# Nanobody substitutions at the surface of a BlaI/MecI/CopY family regulator

A binder at this site must cover nonpolar side chains while accommodating the charged groups and exposed backbone around them, which are costly to strip of water. The target is a BlaI/MecI/CopY family transcriptional regulator from Bacillota, and the binder is a 115-residue nanobody. All structures and outcomes here reflect how a predictive model sees the interface, and none comes from a laboratory measurement.

Target sequence: MNHSIKRLPDGEFAILKIIWHLPNPTTSAQIMEKLGEDNHWKPQTLLTVLARLTEKGFLESVRKGRERQYTALISEEEYLEVETSDFLKRYSGHSMGGFVKTLFSSNSFSENELDELRNLLNQKE

Starting nanobody: QLQLVESGGGLVQAGGSMRLSCAASRNFPPLYMGWHRQAPGKQRELVAKIVGDIILYADSVKGRFTISRDNTKNTVYLQMNSLKVEDTAVYYCAAWPYDDGELYWGQGTQVTVSS

Predicted structure:
Amino acid sequence: MNHSIKRLPDGEFAILKIIWHLPNPTTSAQIMEKLGEDNHWKPQTLLTVLARLTEKGFLESVRKGRERQYTALISEEEYLEVETSDFLKRYSGHSMGGFVKTLFSSNSFSENELDELRNLLNQKE
Amino acid sequence: QLQLVESGGGLVQAGGSMRLSCAASRNFPPLYMGWHRQAPGKQRELVAKIVGDIILYADSVKGRFTISRDNTKNTVYLQMNSLKVEDTAVYYCAAWPYDDGELYWGQGTQVTVSS
């Protein structure tokens, strides 16, 4: 019996996002380097998250010599398409005009991103 | 938990057709269902997917492959026509249910296209 949790926890998503922007395959050392020193990630915590992402089907893990290599099994584009489809399904029945207004009111986007959204909304017609 | 079992793979001549099936172990509210493939020495790649009501194909298979779903049987299909040697790979079924935060993969079925 499953609860309606459809998203990766924020920590797992953050690591998967980094992996998508590293060469495939990648290692925990390369991920730690990309994370930087001030992110509070300890190597053991990262290994736990990588194991969870592997168990959840987002990574393939292969031991090669003394290192474990990780490959993302689904692309960032594919992941975001799924989350966008889920969001729109739950938003069904609400005003799309209101949703668009919220995007422009949000301080979650940079001015460049807001300009891109304005341009997209003004395309055609 | 969700288990996916692929079937229908095998050997086929170039130009031939083959249908793959992927049966799920339980009913689930589908968010994503799809087929990926992995040729020797290559990364796993998308072939076809259903995301919500939208069907998408890799450019290399458009017009030749058709993905479909039978929700009453919890089964997704991949009809492959006009097969090429380049389509030789292990084909994997993937599913991402709404009620589960996990992406599930089958064990794969080999498709071999001979010239």

Numbering is sequential along each chain and follows no antibody scheme. Initially, binder Trp96 and Leu103, in the third complementarity-determining region (CDR3), rest against target Phe58 and Ile74. Binder Leu31, Tyr32, His36 and Lys49 face the target's helical stretch from Glu78 to Asp86. Each round modifies the current lead, the best design up to that point, and is compared with it.

## Round 1: p.Lys49Ile

Modelling of p.Lys49Ile against the target places it far below the starting design, which remains the lead. Binder Lys49, in CDR2, forms a salt bridge with target Glu81, whereas the variant cannot be placed reliably. Isoleucine is shorter and uncharged, so it probably leaves this acidic surface without a needed partner.

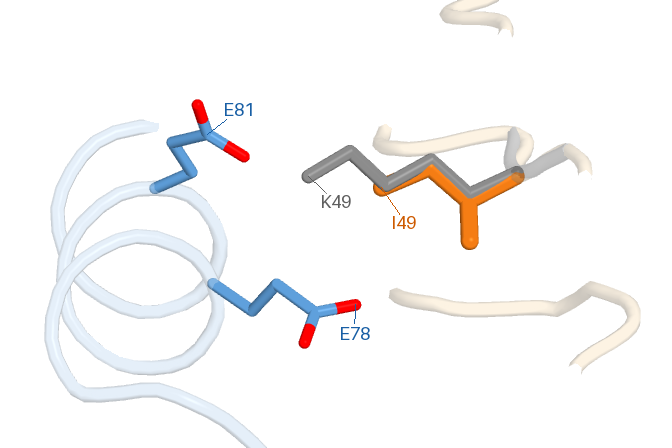
Substitution p.Lys49Ile overlaid on the earlier pose, with the old side chain gray, the new one orange, and target Glu78 and Glu81 blue. Here and below, any dashes link polar atoms that lie close in one sampled model; the discussion ignores those that don't recur across predictions.

## Round 2: p.Val51Leu and p.Asp100Glu

With p.Val51Leu and p.Asp100Glu, predicted recognition of the target is better, and both are carried forward. In CDR2, Val51 only grazes target Glu81, Val82 and Ser85, while the longer leucine settles against them. In CDR3, a marginal contact between binder position 100 and target Lys6 becomes a hydrogen bond between backbones.

Elsewhere, binder Gln43 engages target Asn24 and binder Tyr98 reaches target Ser4, although binder Trp96 loses contact with target Ile74. Either substitution could account for the gain.

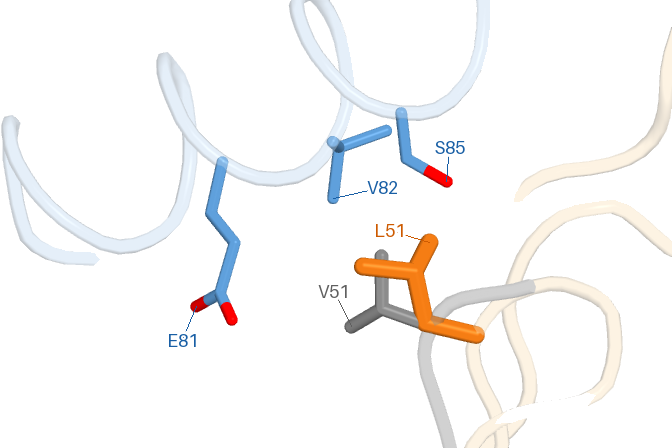
Substitution p.Val51Leu beside target Glu81, Val82 and Ser85.

## Round 3: p.Asp99Trp and p.Leu103Ser

Together, p.Asp99Trp and p.Leu103Ser seem to diminish predicted affinity sharply, and neither is kept. In the lead's CDR3, Asp99 hydrogen-bonds to target His3 and Ser4, while Leu103 pairs its backbone with target Lys56 and covers Gly57, Phe58 and Ile74. No dependable complex emerges for the variant. Serine may forfeit nonpolar packing, tryptophan may crowd a polar contact, or both.

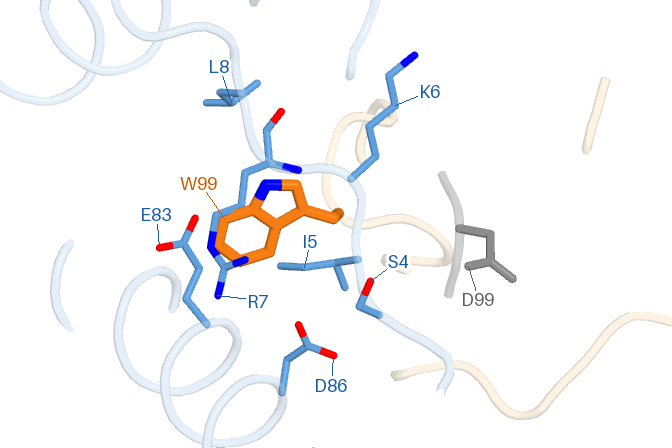
Substitution p.Asp99Trp overlaid on the earlier pose, near target Ser4 through Leu8, Glu83 and Asp86.

## Round 4: p.Leu31Ile and p.Glu102Asp

Compared with the current lead, p.Leu31Ile with p.Glu102Asp produces much looser modelled binding, and the pair is dropped. Binder Leu31, in CDR1, lies against target Ile5, Val82 and Asp86, and binder Glu102, in CDR3, against target Lys56. The changes are conservative, moving a branch point and shortening an acid, yet the variant's position becomes uncertain. This round cannot separate their effects.

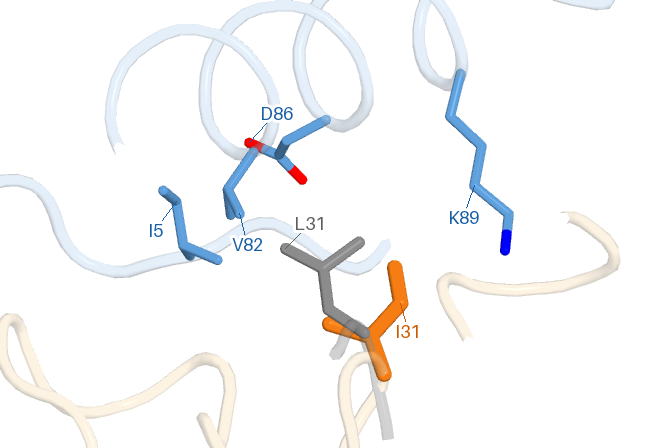
Substitution p.Leu31Ile overlaid on the earlier pose, near target Ile5, Val82, Asp86 and Lys89.

## Round 5: p.Leu31Ile and p.Tyr98Thr

With p.Leu31Ile and p.Tyr98Thr, the computed association is about as strong as in the current lead, which stays in place. Binder Ile31 keeps leucine's partners. In CDR3, Tyr98 contacts target His3 and Ser4 and hydrogen-bonds to Lys89. The smaller threonine touches target Ile5 instead, and binder Asp99 loses its backbone bond to target Ser4.

Tolerance of Ile31 here suggests that p.Glu102Asp is the more damaging change in round 4, although neither is tested alone.

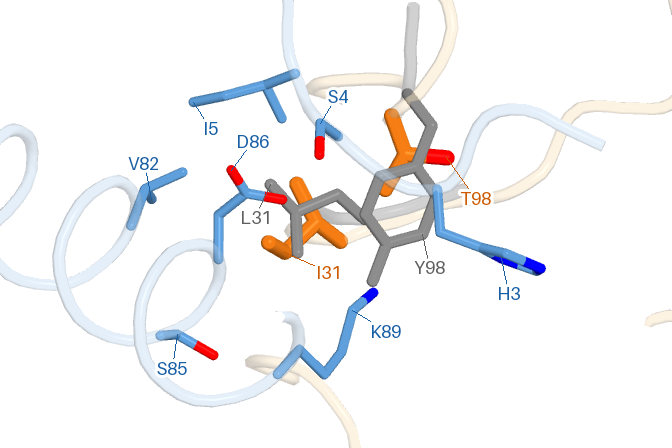
Substitutions p.Tyr98Thr and p.Leu31Ile among target His3, Ser4, Ile5, Val82, Asp86 and Lys89.

## Round 6: p.Tyr32Phe and p.Tyr98Asn

Set against the current lead, the variant with p.Tyr32Phe and p.Tyr98Asn shows far inferior predicted binding and is discarded. Binder Tyr32, in CDR1, hydrogen-bonds to target Glu78 and leans on Val82. Phenylalanine lacks the hydroxyl for that bond, while asparagine removes the ring lying beside target His3, Ser4 and Lys89. Either loss could matter, and the variant has no trustworthy geometry to inspect.

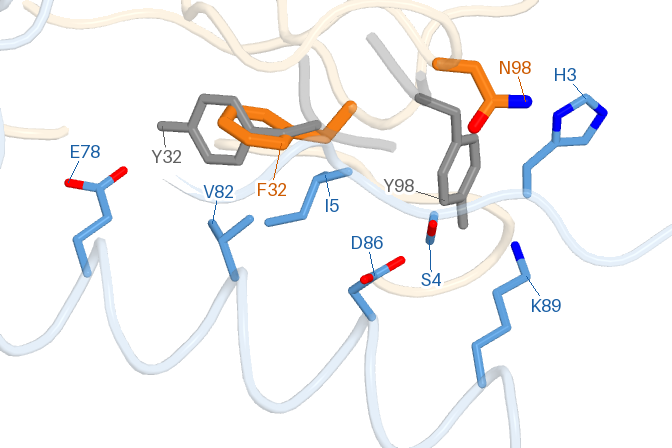
Substitutions p.Tyr98Asn and p.Tyr32Phe overlaid on the earlier pose, near target His3, Ser4, Glu78, Val82 and Lys89.

## Round 7: p.Glu100Leu

The prediction for p.Glu100Leu places it far below the current lead, so glutamate stays. Binder Glu100 bonds to target Lys6 through its backbone, which leucine could also do in principle, yet the variant finds no convincing orientation. The contacts do not explain this, although an acid may be preferred near lysine or for exposure to water.

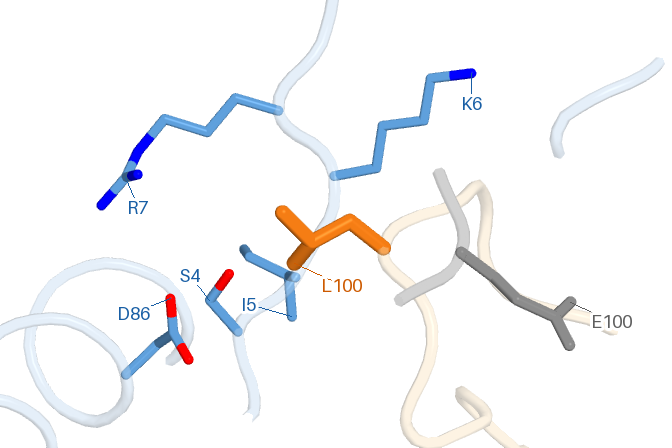
Substitution p.Glu100Leu overlaid on the earlier pose, near target Ser4 through Arg7 and Asp86.

## Round 8: p.Tyr98Phe

In the p.Tyr98Phe variant, modelled recognition is much poorer, and tyrosine is retained. Removing only the hydroxyl leaves the complex poorly defined, which points toward the hydrogen bond with target Lys89. However, the threonine variant in round 5 manages without that bond. One reading is that a large ring here needs a polar tip, whereas a small residue can pack differently.

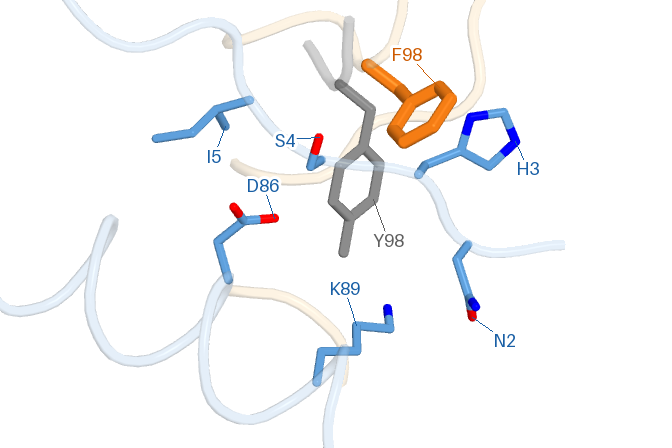
Substitution p.Tyr98Phe overlaid on the earlier pose, near target Asn2 through Ile5, Asp86 and Lys89.

## Round 9: p.Trp96Val and p.Tyr98Leu

Combining p.Trp96Val and p.Tyr98Leu appears to reduce computed affinity greatly, leaving the lead unchanged. Binder Trp96 spans a nonpolar patch of target Ile5, Phe58, Tyr79 and Val82. Valine offers much less surface, and leucine cannot reproduce tyrosine's hydrogen bond to target Lys89. The new contacts cannot be assigned with confidence, and both changes may contribute.

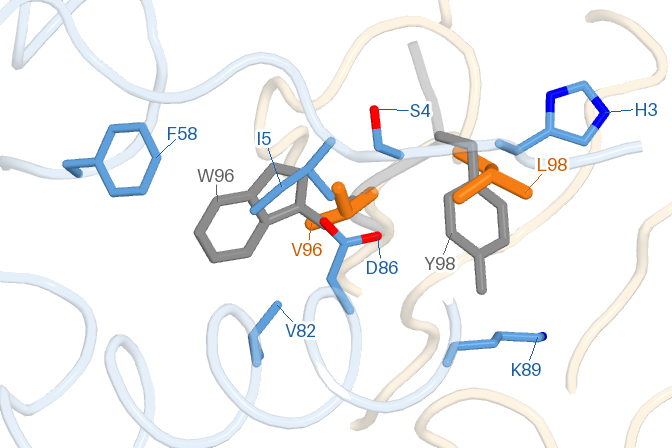
Substitutions p.Tyr98Leu and p.Trp96Val overlaid on the earlier pose, near target His3, Ile5, Phe58, Val82 and Lys89.

## Round 10: p.Trp96Ile

Relative to the current lead, p.Trp96Ile gives far looser predicted binding and is not adopted. This change isolates the binder's indole, and without it no credible arrangement is found. Isoleucine is also hydrophobic, so the patch around target Phe58 and Tyr79 probably needs the reach and flat face of tryptophan.

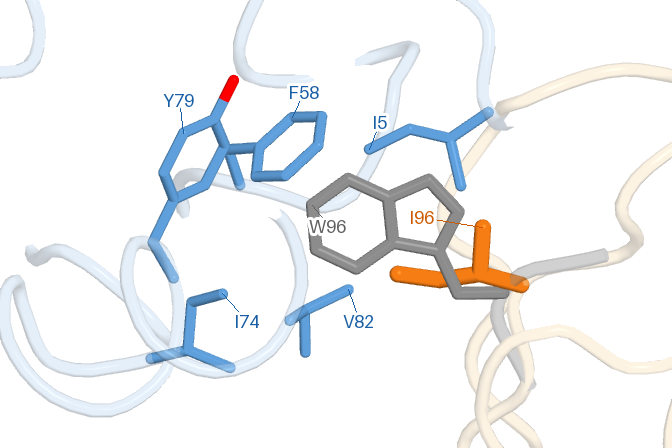
Substitution p.Trp96Ile overlaid on the earlier pose, near target Ile5, Phe58, Ile74, Tyr79 and Val82.

## Round 11: p.Gly101Met

In the p.Gly101Met variant, the association is expected to be weaker than in the current lead, so glycine remains. Gly101, in CDR3, skims target Lys6, Leu8, Lys56 and Phe58, while methionine packs against Lys6, Arg7 and Leu8. Meanwhile, binder Tyr32, Tyr98 and Asp99 lose hydrogen bonds to target Glu78, Lys89 and Ser4, respectively. The added bulk may buy local packing by shifting the rest of the interface.

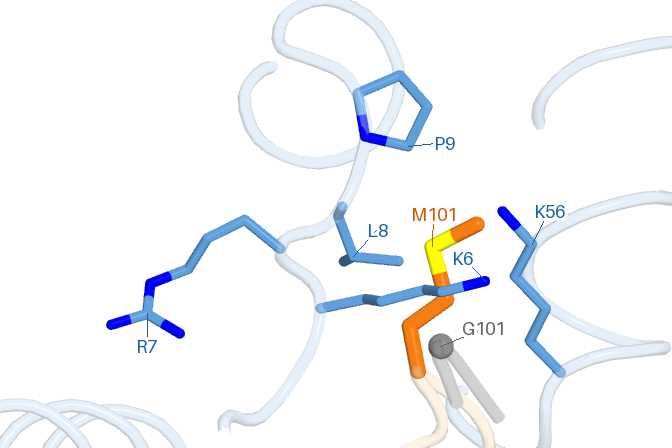
Substitution p.Gly101Met beside target Lys6 through Pro9 and Lys56.

## Round 12: p.Asp99Glu

Modelling of p.Asp99Glu places it above the current lead, which it replaces. Binder Glu99 preserves the backbone pairing with target Ser4 but lacks aspartate's hydrogen bond to His3, and binder Trp105 loses contact with target Ile74. The longer side chain keeps the negative charge, but these contacts do not account for the improvement.

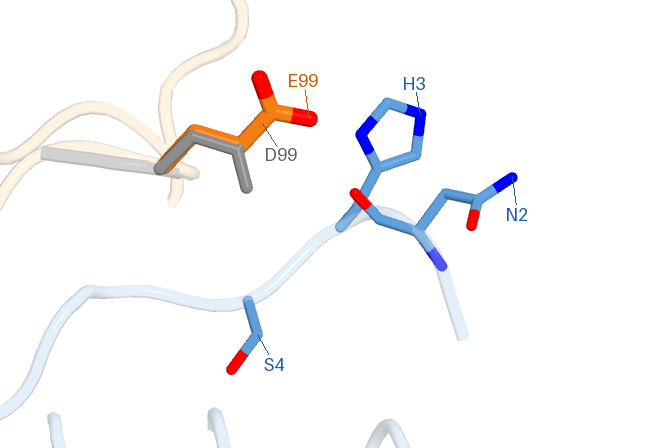
Substitution p.Asp99Glu beside target Asn2, His3 and Ser4.

## Round 13: p.Glu100Phe

With p.Glu100Phe, predicted recognition is far poorer, and the substitution is dropped. In the current lead, binder Glu100 only brushes target Ile5 and Lys6, yet phenylalanine leaves the nanobody without a reliable placement. Together with the leucine result, this suggests that hydrophobic side chains suit the position badly, even when there is little direct contact to lose.

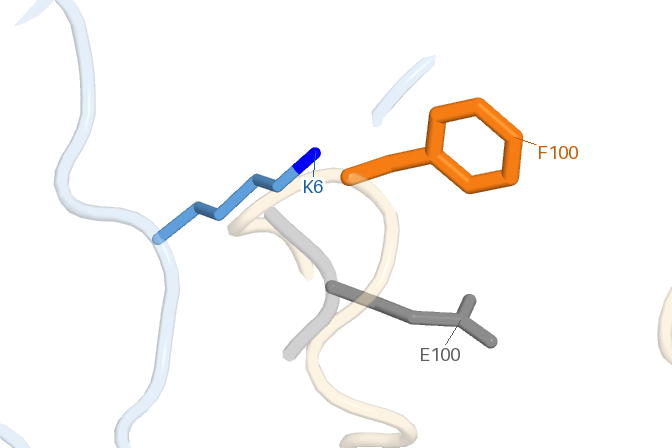
Substitution p.Glu100Phe overlaid on the earlier pose, near target Lys6.

## Round 14: p.Glu102Val

Substitution p.Glu102Val seems to enhance modelled affinity and is carried forward. Valine rests against target Lys56, as glutamate does, while binder Pro29 and Leu103 gain packing with target His3 and Gly57, respectively. Glutamate forms no salt bridge here, so nonpolar contact with lysine's carbon chain may matter more than charge. That would also fit the poor showing of the variant carrying the shorter aspartate.

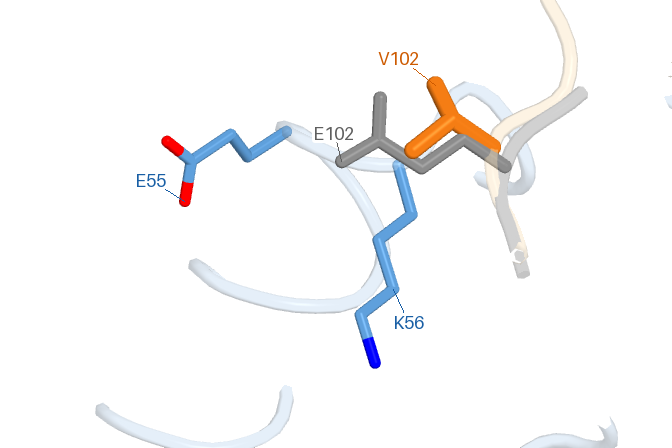
Substitution p.Glu102Val beside target Glu55 and Lys56.

## Round 15: p.Leu56Lys and p.Leu103Asp

Compared with the current lead, p.Leu56Lys with p.Leu103Asp produces much looser computed binding, and neither is retained. Binder Leu56, in CDR2, scarcely reaches target Glu81, whereas binder Leu103 covers target Gly57, Phe58 and Ile74. The variant's contacts are unresolved. Burying a carboxylate on that nonpolar surface is the likelier cause, although the paired changes prevent firm attribution.

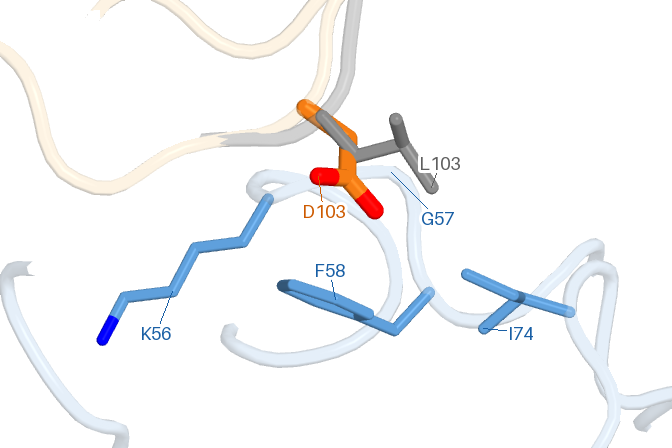
Substitution p.Leu103Asp overlaid on the earlier pose, near target Lys56, Gly57, Phe58 and Ile74.

## Round 16: p.Trp96Val

Set against the current lead, p.Trp96Val shows far inferior predicted binding, and tryptophan stays. Binder Trp96 now contacts target Ile5, Phe58, Ile74, Tyr79 and Val82, while valine yields no well-defined complex. As with isoleucine, a small branched side chain presumably cannot span the patch.

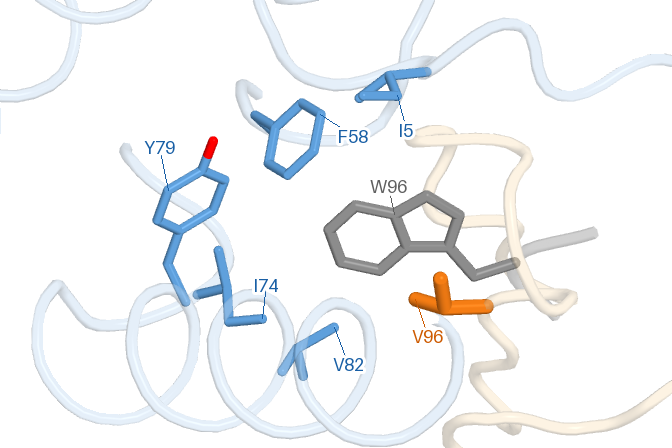
Substitution p.Trp96Val overlaid on the earlier pose, near target Ile5, Phe58, Ile74, Tyr79 and Val82.

## Round 17: p.Lys49Arg and p.Leu56Arg

With p.Lys49Arg and p.Leu56Arg, the predicted association is stronger than in the current lead, and both are kept. Binder Arg49 maintains the salt bridges that lysine now makes with target Glu78 and Glu81. Binder Arg56 replaces a glancing contact with salt bridges to target Glu77, Glu78 and Glu81. In the framework, His36 loses its hydrogen bond to target Glu78, and Gln43 loses some contact with target Asn24.

Extra positive charge beside the acidic helix plausibly outweighs these losses, although neither arginine is tested alone.

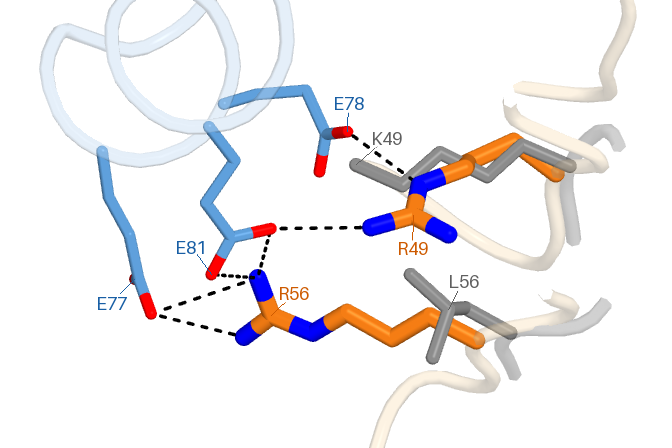
Substitutions p.Lys49Arg and p.Leu56Arg beside target Glu77, Glu78 and Glu81.

## The resulting design and the target's preferences

The best design overall carries p.Lys49Arg, p.Val51Leu, p.Leu56Arg, p.Asp99Glu, p.Asp100Glu and p.Glu102Val. Its predicted binding is far better than that of the starting nanobody, and its interface is modelled with confidence.

Final nanobody: QLQLVESGGGLVQAGGSMRLSCAASRNFPPLYMGWHRQAPGKQRELVARILGDIIRYADSVKGRFTISRDNTKNTVYLQMNSLKVEDTAVYYCAAWPYEEGVLYWGQGTQVTVSS

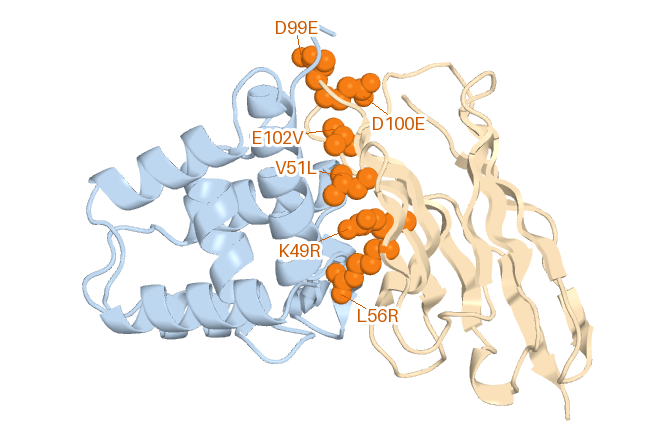
The whole final complex, with the target pale blue, the binder pale orange and the side chains that differ from the start as orange spheres.

The predictions favor a nonpolar core in which binder Trp96 and Leu103 cover the region around target Phe58 and Ile74, with the evidence for Leu103 coming from paired changes. Binder Leu31, Tyr32 and Leu51 gather around target Val82, Val102 suits target Lys56, and Trp105 hydrogen-bonds to the backbone of target Gly57.

Around that core, they favor positive side chains at binder positions 49 and 56, facing the target's helical glutamates, and glutamates at 99 and 100, beside its N-terminal segment. Glycine is preferred to methionine at 101. Position 98 accepts tyrosine, or threonine when accompanied by Ile31.

The predictions argue against isoleucine at binder position 49, smaller branched residues at 96, phenylalanine at 98, hydrophobic residues at 100 and, less certainly, aspartate at 102 or polar residues at 103.